# A minibinder against a predicted acetyltransferase

The binder covered a surface of strands and loops on a predicted acetyltransferase from the Terrabacteria group. The strands offered a mixture of aromatic, polar and charged side chains, and one neighboring loop was rich in aromatic rings. All structures and changes in binding described here came from computation, not experiment.

Target sequence: MRFNEKFDEIKNDKIMLKIIEKNQGNENTIPFYYYDIYLLNTNKQIGKISIRIGNDYSSYYNGNIGFEINKDDQGNNYSYHASKLVIEVAKYHGMEYLNLSCEHDNIASSKIIEKLGSVFIEETVPPKDYVFYYEGISKHKIYRLSIWLD

Starting binder, 93 residues: LSEPVIKFKKKARKIIKKQLADPELGGDGIMEIAREVRKLADEDPDKEARNVGKRVIRKLGKIDLGMTAKDHHEKLRKIIKKVLDTLNLNDDD

Predicted complex (target, then binder):
């Protein structure tokens, strides 16, 4: 996969994403962009977000987007805004949909995933061939977000 | 602290330390720890030892696999070192 430098800095009216890493992946991982999230026009780092490019077995259970907002900055919709920005990266790379997932009791994440317009697929225990499987692993809510249709 | 749990913790610590010694520790290393610890846990007849393994795998699965490379080496290593510390061989603090 060929990365595009136009995504090294991505911003809207609230936040700016600044590239930390572009990684081609390997036999076990798909390519990704990984970002720091800054409050717009400041040096205040408020979280991190990743976007994985491709639909593979692991992305179904892990999701294509991973985000973390610093505790003191939560509750301001920043993960929603950051997710909207990285969706454009996925569109550029020709993705038609993303998988998004969270543990079944993670209300904060499920609210953001639903706000993005994702469609609920299932609540399931990841199977034994999932790399992070362990006996008693929590159920995950699996969603699909279509990004092809305008 | 039971002898089976001590033996399991020693083996799991060795697996984790091998990956901590890698200067390019990243998503591959995390998945390798998970695979090896899972194999170790699946083969252990002791329930408490298996539970130690499950906790290690759960903590690893929460790490964003995009966390790699120079700028995050210290943070990733701190997280993995915290996982290593859950396997301490001294009884309860």
């Amino acid at each position: 996969m060929r990365f595009n430098e136009k995504f090294d800095e991505i911003k809207n009216d609230k936040i700016m994403l600044k590239i930390i890493e572009k990684n081609q992946g390997n036999e076990n991982t798909i390519p990704f962009y990984y970002y720091d999230i800054y409050l717009l026009n400041t040096n205040k780092q408020i979280g991190k977000i990743s976007i994985r490019i491709g639909n593979d077995y692991s992305s179904y259970y892990n999701g294509n987007i991973g985000f973390e907002i610093n505790k003191d900055d939560q509750g301001n919709n920043y993960s929603y805004h950051a997710s909207k920005l990285v969706i454009e990266v996925a569109k550029y790379h020709g993705m038609e949909y993303l998988n998004l997932s969270c543990e079944h009791d993670n209300i904060a994440s499920s609210k953001i995933i639903e706000k993005l317009g994702s469609v609920f697929i299932e609540e399931t225990v990841p199977p034994k061939d999932y790399v992070f499987y362990y006996e008693g692993i929590s159920k995950h809510k699996i969603y699909r977000l279509s990004i092809w249709l305008d | 602290l039971s002898e089976p749990v001590i033996k399991f913790k020693k083996k799991a610590r060795k697996i984790i330390k091998k990956q901590l010694a890698d200067p390019e520790l990243g998503g591959d290393g995390i998945m390798e720890i998970a695979r090896e610890v899972r194999k170790l846990a699946d083969e252990d007849p002791d329930k408490e030892a298996r539970n130690v393994g499950k906790r290690v795998i759960r903590k690893l699965g929460k790490i964003d696999l995009g966390m790699t490379a120079k700028d995050h080496h210290e943070k990733l290593r701190k997280i993995i070192k915290k996982v290593l510390d859950t396997l301490n061989l001294n009884d309860d603090d």

Each design was made from the best one so far, called the reference, and compared with it. Mutations were always in the binder and were carried forward only when a design became the reference.

## The aromatic loop and neighboring strands

The first design changed lysine 54 to leucine and leucine 65 to histidine. Lys54 had touched target Tyr134 and formed a salt bridge and a backbone hydrogen bond with Glu135, while Leu65 lay against target Phe132. The pair was predicted to be deleterious. No reliable binding pose emerged, and either lost charge pairing or added polarity beside the ring could have been responsible.

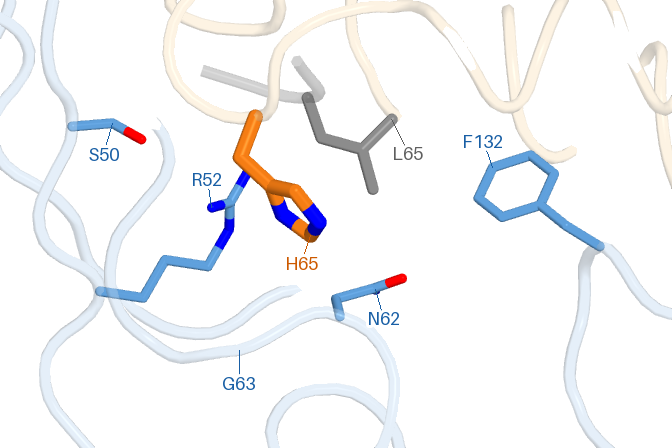
Leucine 65 to histidine, overlaid on the reference pose, with the old side chain gray, the new one orange, and target residues including Arg52 and Phe132 blue. These views use one predicted model apiece and draw its polar contacts as dashes; the description keeps to bonds found in a majority of the models.

In helix 3, arginine 58 to threonine replaced a side chain resting on target Tyr134. The result was a predicted loss. The pose was uncertain, but threonine may have been too short to reach the ring.

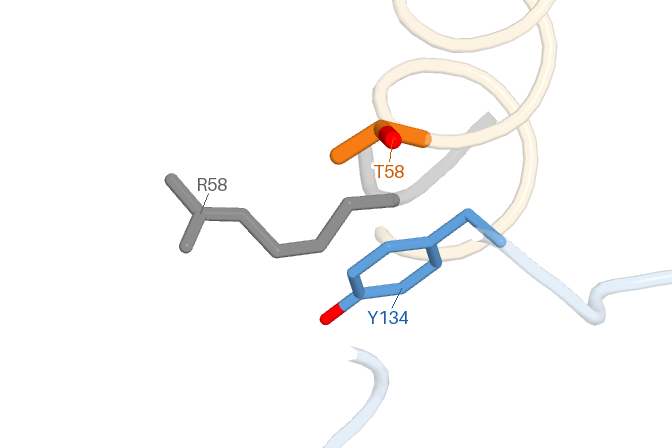
Arginine 58 to threonine beside target Tyr134.

Arginine 38 to lysine was combined with lysine 54 to arginine. Arg38 had hydrogen-bonded to the backbone of target Lys128 and touched Tyr133, while Lys54 engaged target Tyr134 and Glu135. This exchange was expected to hurt, and it gave no dependable pose. Since both charges were preserved, shape or hydrogen-bond geometry probably mattered at one or both sites.

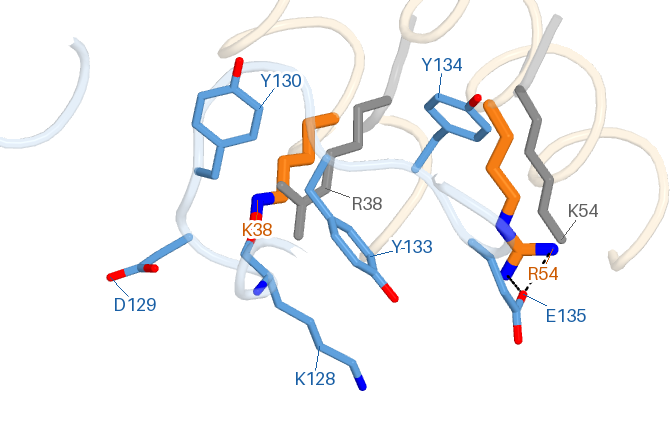
Arginine 38 to lysine and lysine 54 to arginine near target Lys128, Tyr133, Tyr134 and Glu135.

Next came isoleucine 30 to tyrosine with alanine 69 to glutamate, at positions touching target Phe132 and Glu21, respectively. The design was predicted to be damaging and could not be placed reliably. Crowding at the ring and repulsion between glutamates were both plausible causes.

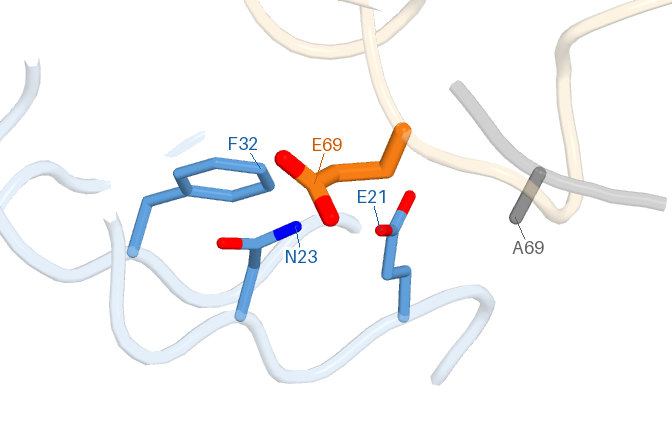
Alanine 69 to glutamate, overlaid on the reference pose near target Glu21, Asn23 and Phe32.

Aspartate 64 to serine altered a binder loop residue that hydrogen-bonded to target Ser50 and formed a salt bridge with Arg52. A predicted loss followed, with the pose unresolved. Serine, shorter and uncharged, probably served these partners less well.

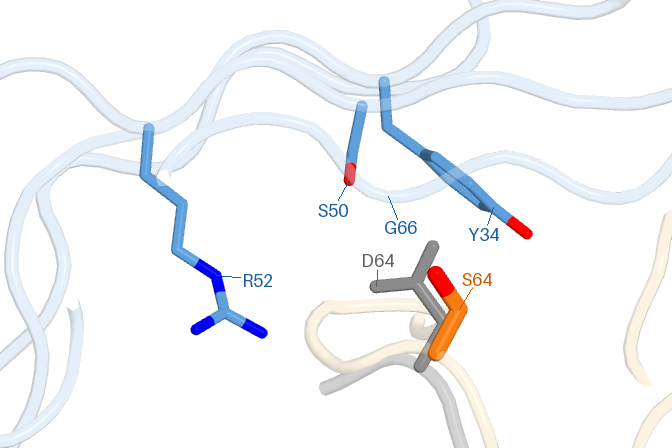
Aspartate 64 to serine near target Ser50 and Arg52.

Helix 2 received alanine 34 to phenylalanine and arginine 38 to isoleucine. Ala34 had sat against target Phe132, and Arg38 against target Lys128 and Tyr133. Together the mutations were predicted to be deleterious. No trustworthy complex was obtained, but the added ring may have clashed, and isoleucine lacks a side-chain hydrogen-bond donor.

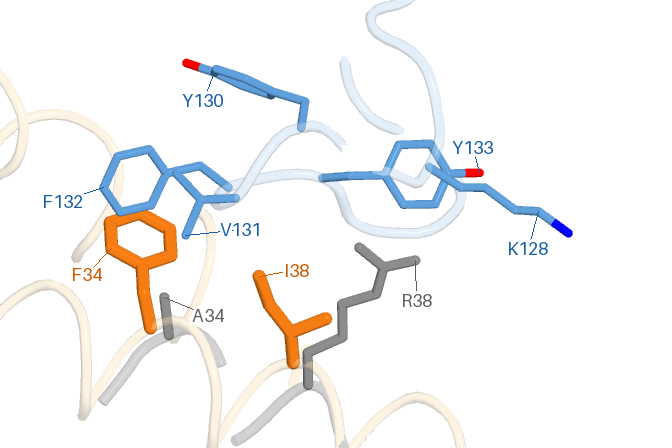
Alanine 34 to phenylalanine and arginine 38 to isoleucine, overlaid on the reference pose near target Lys128, Phe132 and Tyr133.

## The polar rim

Lysine 62 to glutamate reversed a charge in helix 3 that only grazed target Glu103. The mutation was expected to hurt. The pose was unclear, although repulsion between like charges could have acted without close contact.

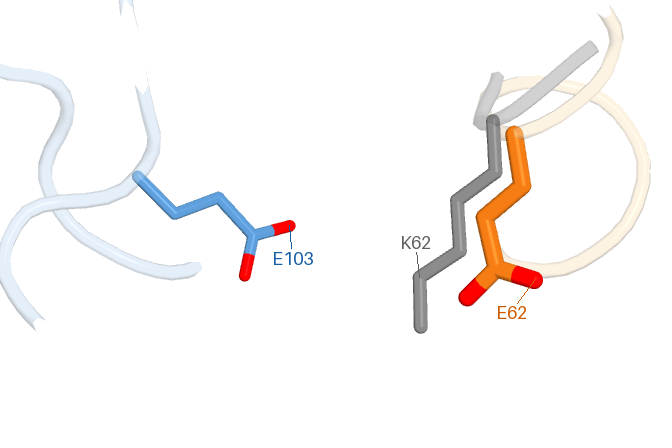
Lysine 62 to glutamate near target Glu103.

Aspartate 28 to threonine replaced the helix 2 hydrogen-bond partner of target Asn26. It brought a predicted loss and no settled pose. Branched, neutral threonine may have been a poor substitute for the carboxylate.

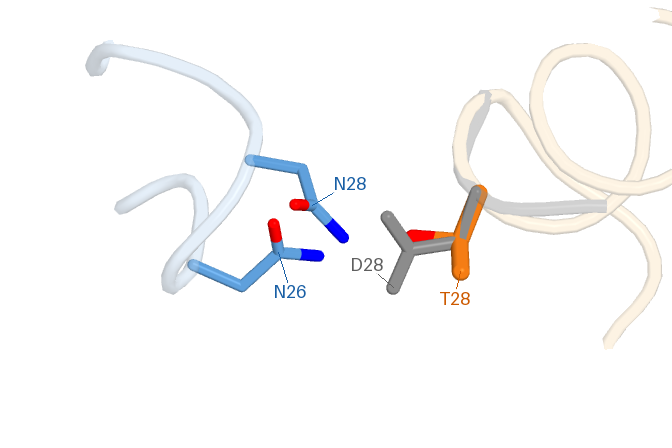
Aspartate 28 to threonine, overlaid on the reference pose near target Asn26 and Asn28.

## The binder's connecting loop and helix 2

In the loop before helix 4, threonine 68 to proline changed a residue that hydrogen-bonded to target Glu21. This was predicted to be advantageous, and the design became the reference. Pro68 lay against target Tyr34. Elsewhere, binder Lys75 gained a salt bridge with target Glu68, and binder His72 lost contact with target Ile20. Proline packs well on aromatic rings and may also have stiffened the loop.

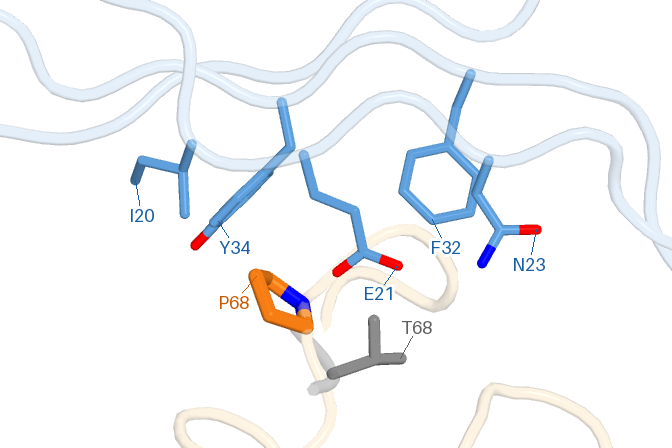
Threonine 68 to proline near target Ile20, Glu21 and Tyr34.

Alanine 34 to tryptophan enlarged the side chain facing target Phe132. The predicted loss was large, and no credible pose remained. As the earlier design carrying phenylalanine here had hinted, there was probably little room beyond a methyl group.

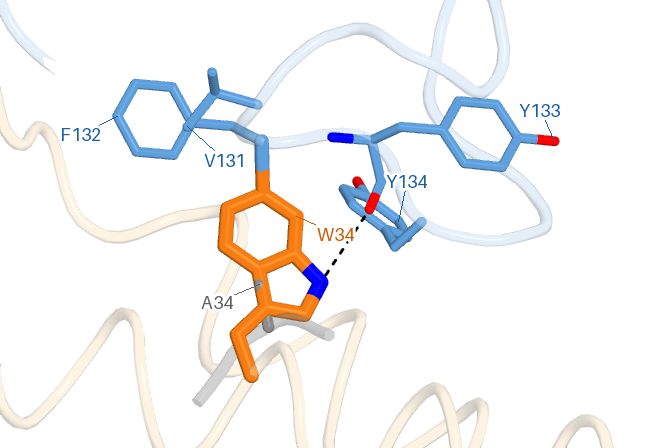
Alanine 34 to tryptophan beside target Val131 through Tyr134.

Methionine 31 to arginine altered a contact with target Val131. A predicted gain made this design the reference. Arg31 still touched that valine and added hydrogen bonds to target Thr29 and the Asn28 backbone, although binder Arg35 lost its contact with the valine. Arginine's long stem apparently preserved packing while its tip reached polar partners.

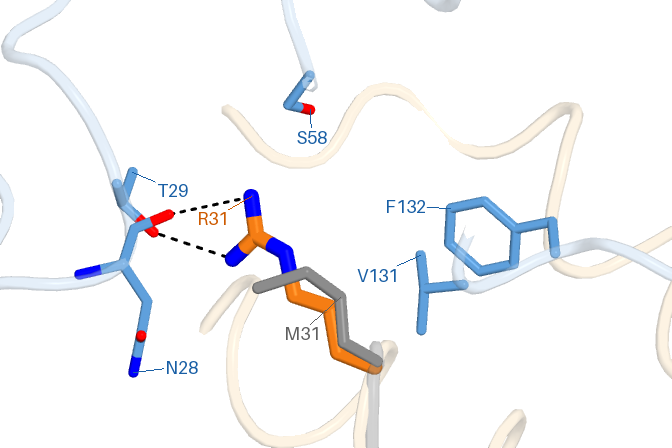
Methionine 31 to arginine near target Asn28, Thr29 and Val131.

Lysine 10 to alanine was paired with proline 68 to threonine. Lys10, in helix 1, had no persistent target contact, whereas Pro68 touched target Ile20 and Tyr34 in this reference. The combination was predicted to be severely damaging and left the pose undetermined. Removing proline was a likely cause, given its earlier effect, but a contribution from position 10 could not be excluded.

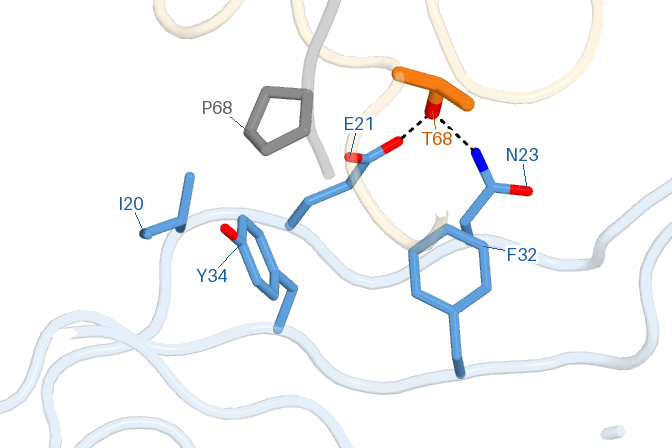
Proline 68 to threonine near target Ile20, Glu21 and Tyr34.

Glycine 66 to alanine added a methyl group where the binder loop only brushed target Glu21, Phe32, Tyr34 and Arg52. It was predicted to be strongly beneficial and entered the reference. Ala66 nestled against target Phe32 and Arg52. Binder Asp28 also gained packing and a hydrogen bond with target Asn28, and Pro68 reached target Glu21. The methyl probably filled a small gap while restraining the backbone.

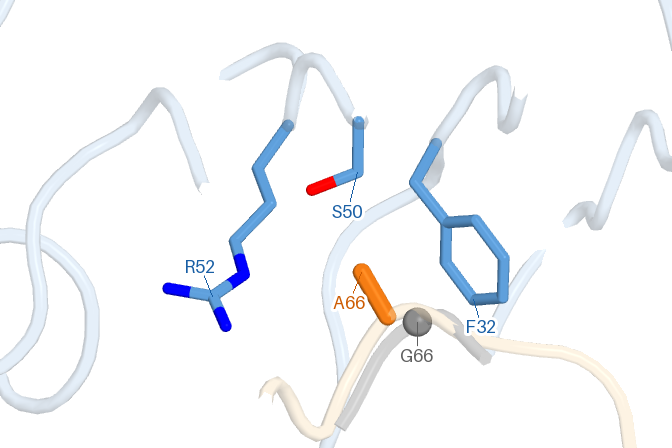
Glycine 66 to alanine near target Phe32, Ser50 and Arg52.

## Helix 4 and the wider binding face

Lysine 81 to glutamate reversed a helix 4 charge with no lasting target contact. The outcome was a large predicted loss. Glu81 found no steady partner either, yet binder Asp28 and Ala66 lost packing on target Asn28 and Arg52, respectively, and binder Asp71 lost its hydrogen bond to target Tyr34. Local contacts did not explain these distant effects.

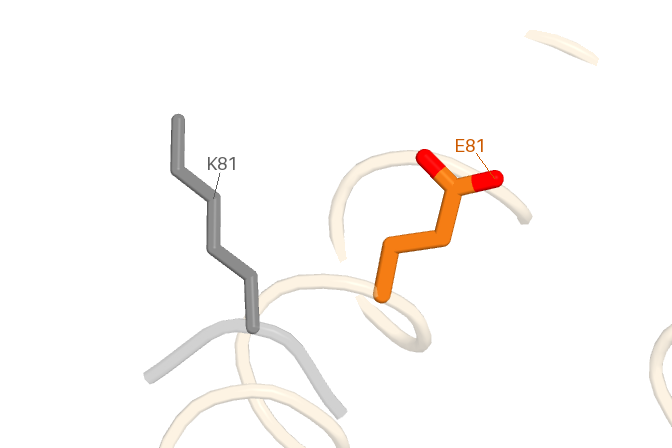
Lysine 81 to glutamate, with the old binder overlaid on the new pose and no target residue near enough to draw.

Arginine 31 to methionine was combined with histidine 73 to lysine. Arg31 had engaged target Asn28, Thr29 and Val131, while His73, in helix 4, had no regular target partner. The pair was expected to help and became the reference. Met31 packed against target Val131 and Phe132, and Lys73 made no steady contact. Binder Asp28 lost its contacts with target Asn28, and Lys54 its hydrogen bond to the target Glu135 backbone. Because arginine had earlier been favored over methionine, Lys73 or the intervening Ala66 may have shifted the balance, but neither mutation in this pair could be credited alone.

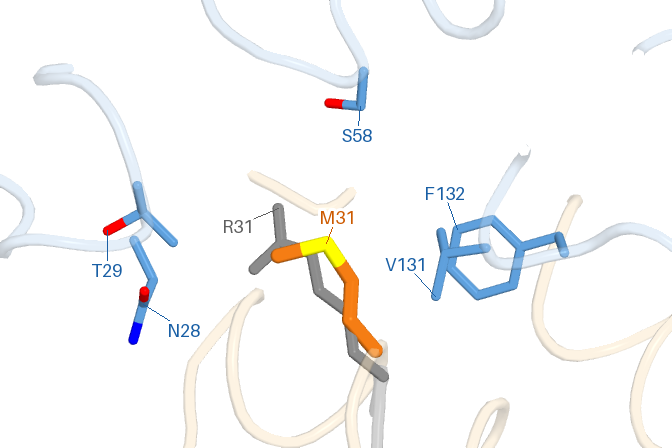
Arginine 31 to methionine near target Asn28, Thr29, Val131 and Phe132.

Aspartate 71 to asparagine neutralized a residue that touched and hydrogen-bonded to target Tyr34. The change was predicted to be neutral, so the reference stood. Asn71 only skimmed target Tyr34 and Lys48, suggesting that the original contact contributed little on balance.

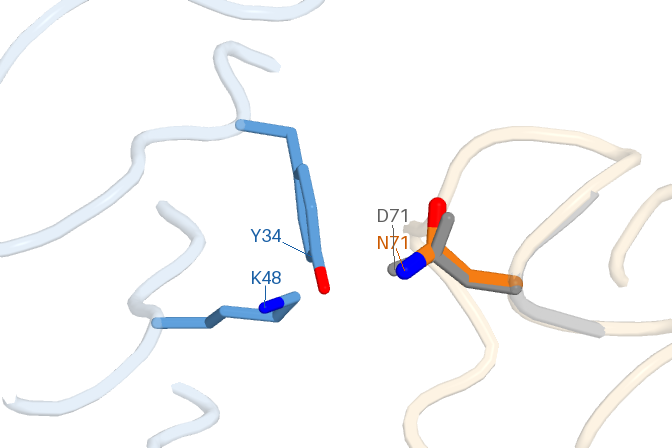
Aspartate 71 to asparagine near target Tyr34 and Lys48.

Leucine 60 to aspartate and methionine 67 to tryptophan replaced residues resting on target Phe132 and Tyr34, respectively. This design was predicted to be highly deleterious and yielded no reliable pose. A charge in a nonpolar cluster, excess bulk in the loop, or both could have been responsible.

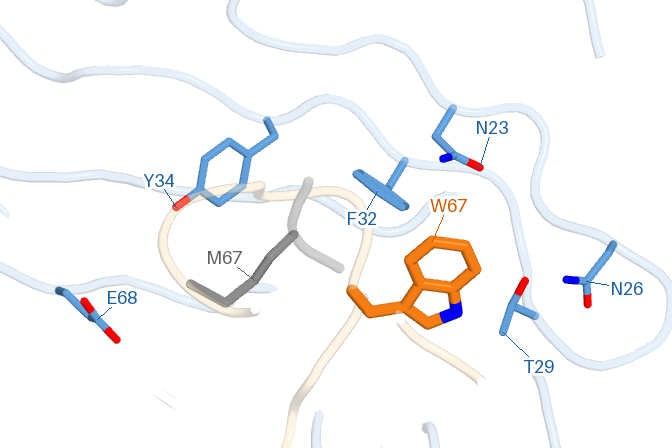
Methionine 67 to tryptophan, overlaid on the reference pose near target Phe32 and Tyr34.

## The whole interface

The best design carried glycine 66 to alanine, threonine 68 to proline and histidine 73 to lysine. It showed a large predicted gain over the start, with a confidently modelled interface.

Final sequence: LSEPVIKFKKKARKIIKKQLADPELGGDGIMEIAREVRKLADEDPDKEARNVGKRVIRKLGKIDLAMPAKDHKEKLRKIIKKVLDTLNLNDDD

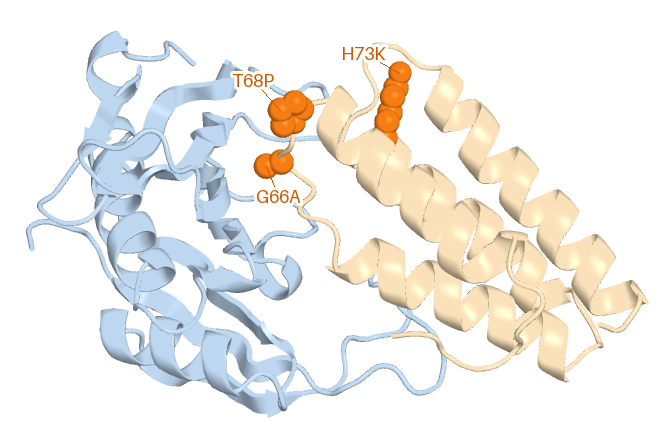
The final complex, with the target pale blue, the binder pale orange and side chains differing from the start as orange spheres.

The predictions favored a nonpolar cradle for target Phe132, built from binder Ile30, Met31, Ile57, Leu60, Leu65 and a small Ala34, although position 31 also accepted arginine. Along the same target loop, they favored keeping the binder's long, basic Arg38, Lys54 and Arg58.

Over the strands, the preference was for compact, conformationally restrained residues: binder Ala66 against target Phe32 and Arg52, and binder Pro68 alongside Met67 against target Tyr34. Binder Asp28, Asp64 and Lys75 supplied polar links to target Asn26, Ser50 and Glu68, respectively.

The predictions argued against bulk at binder position 34, threonine at 28 or 58, serine at 64, and charge reversal at 62 or 81. Polar residues at 60 or 65 and large rings at 30 or 67 were also suspect, though they were tested only alongside other mutations.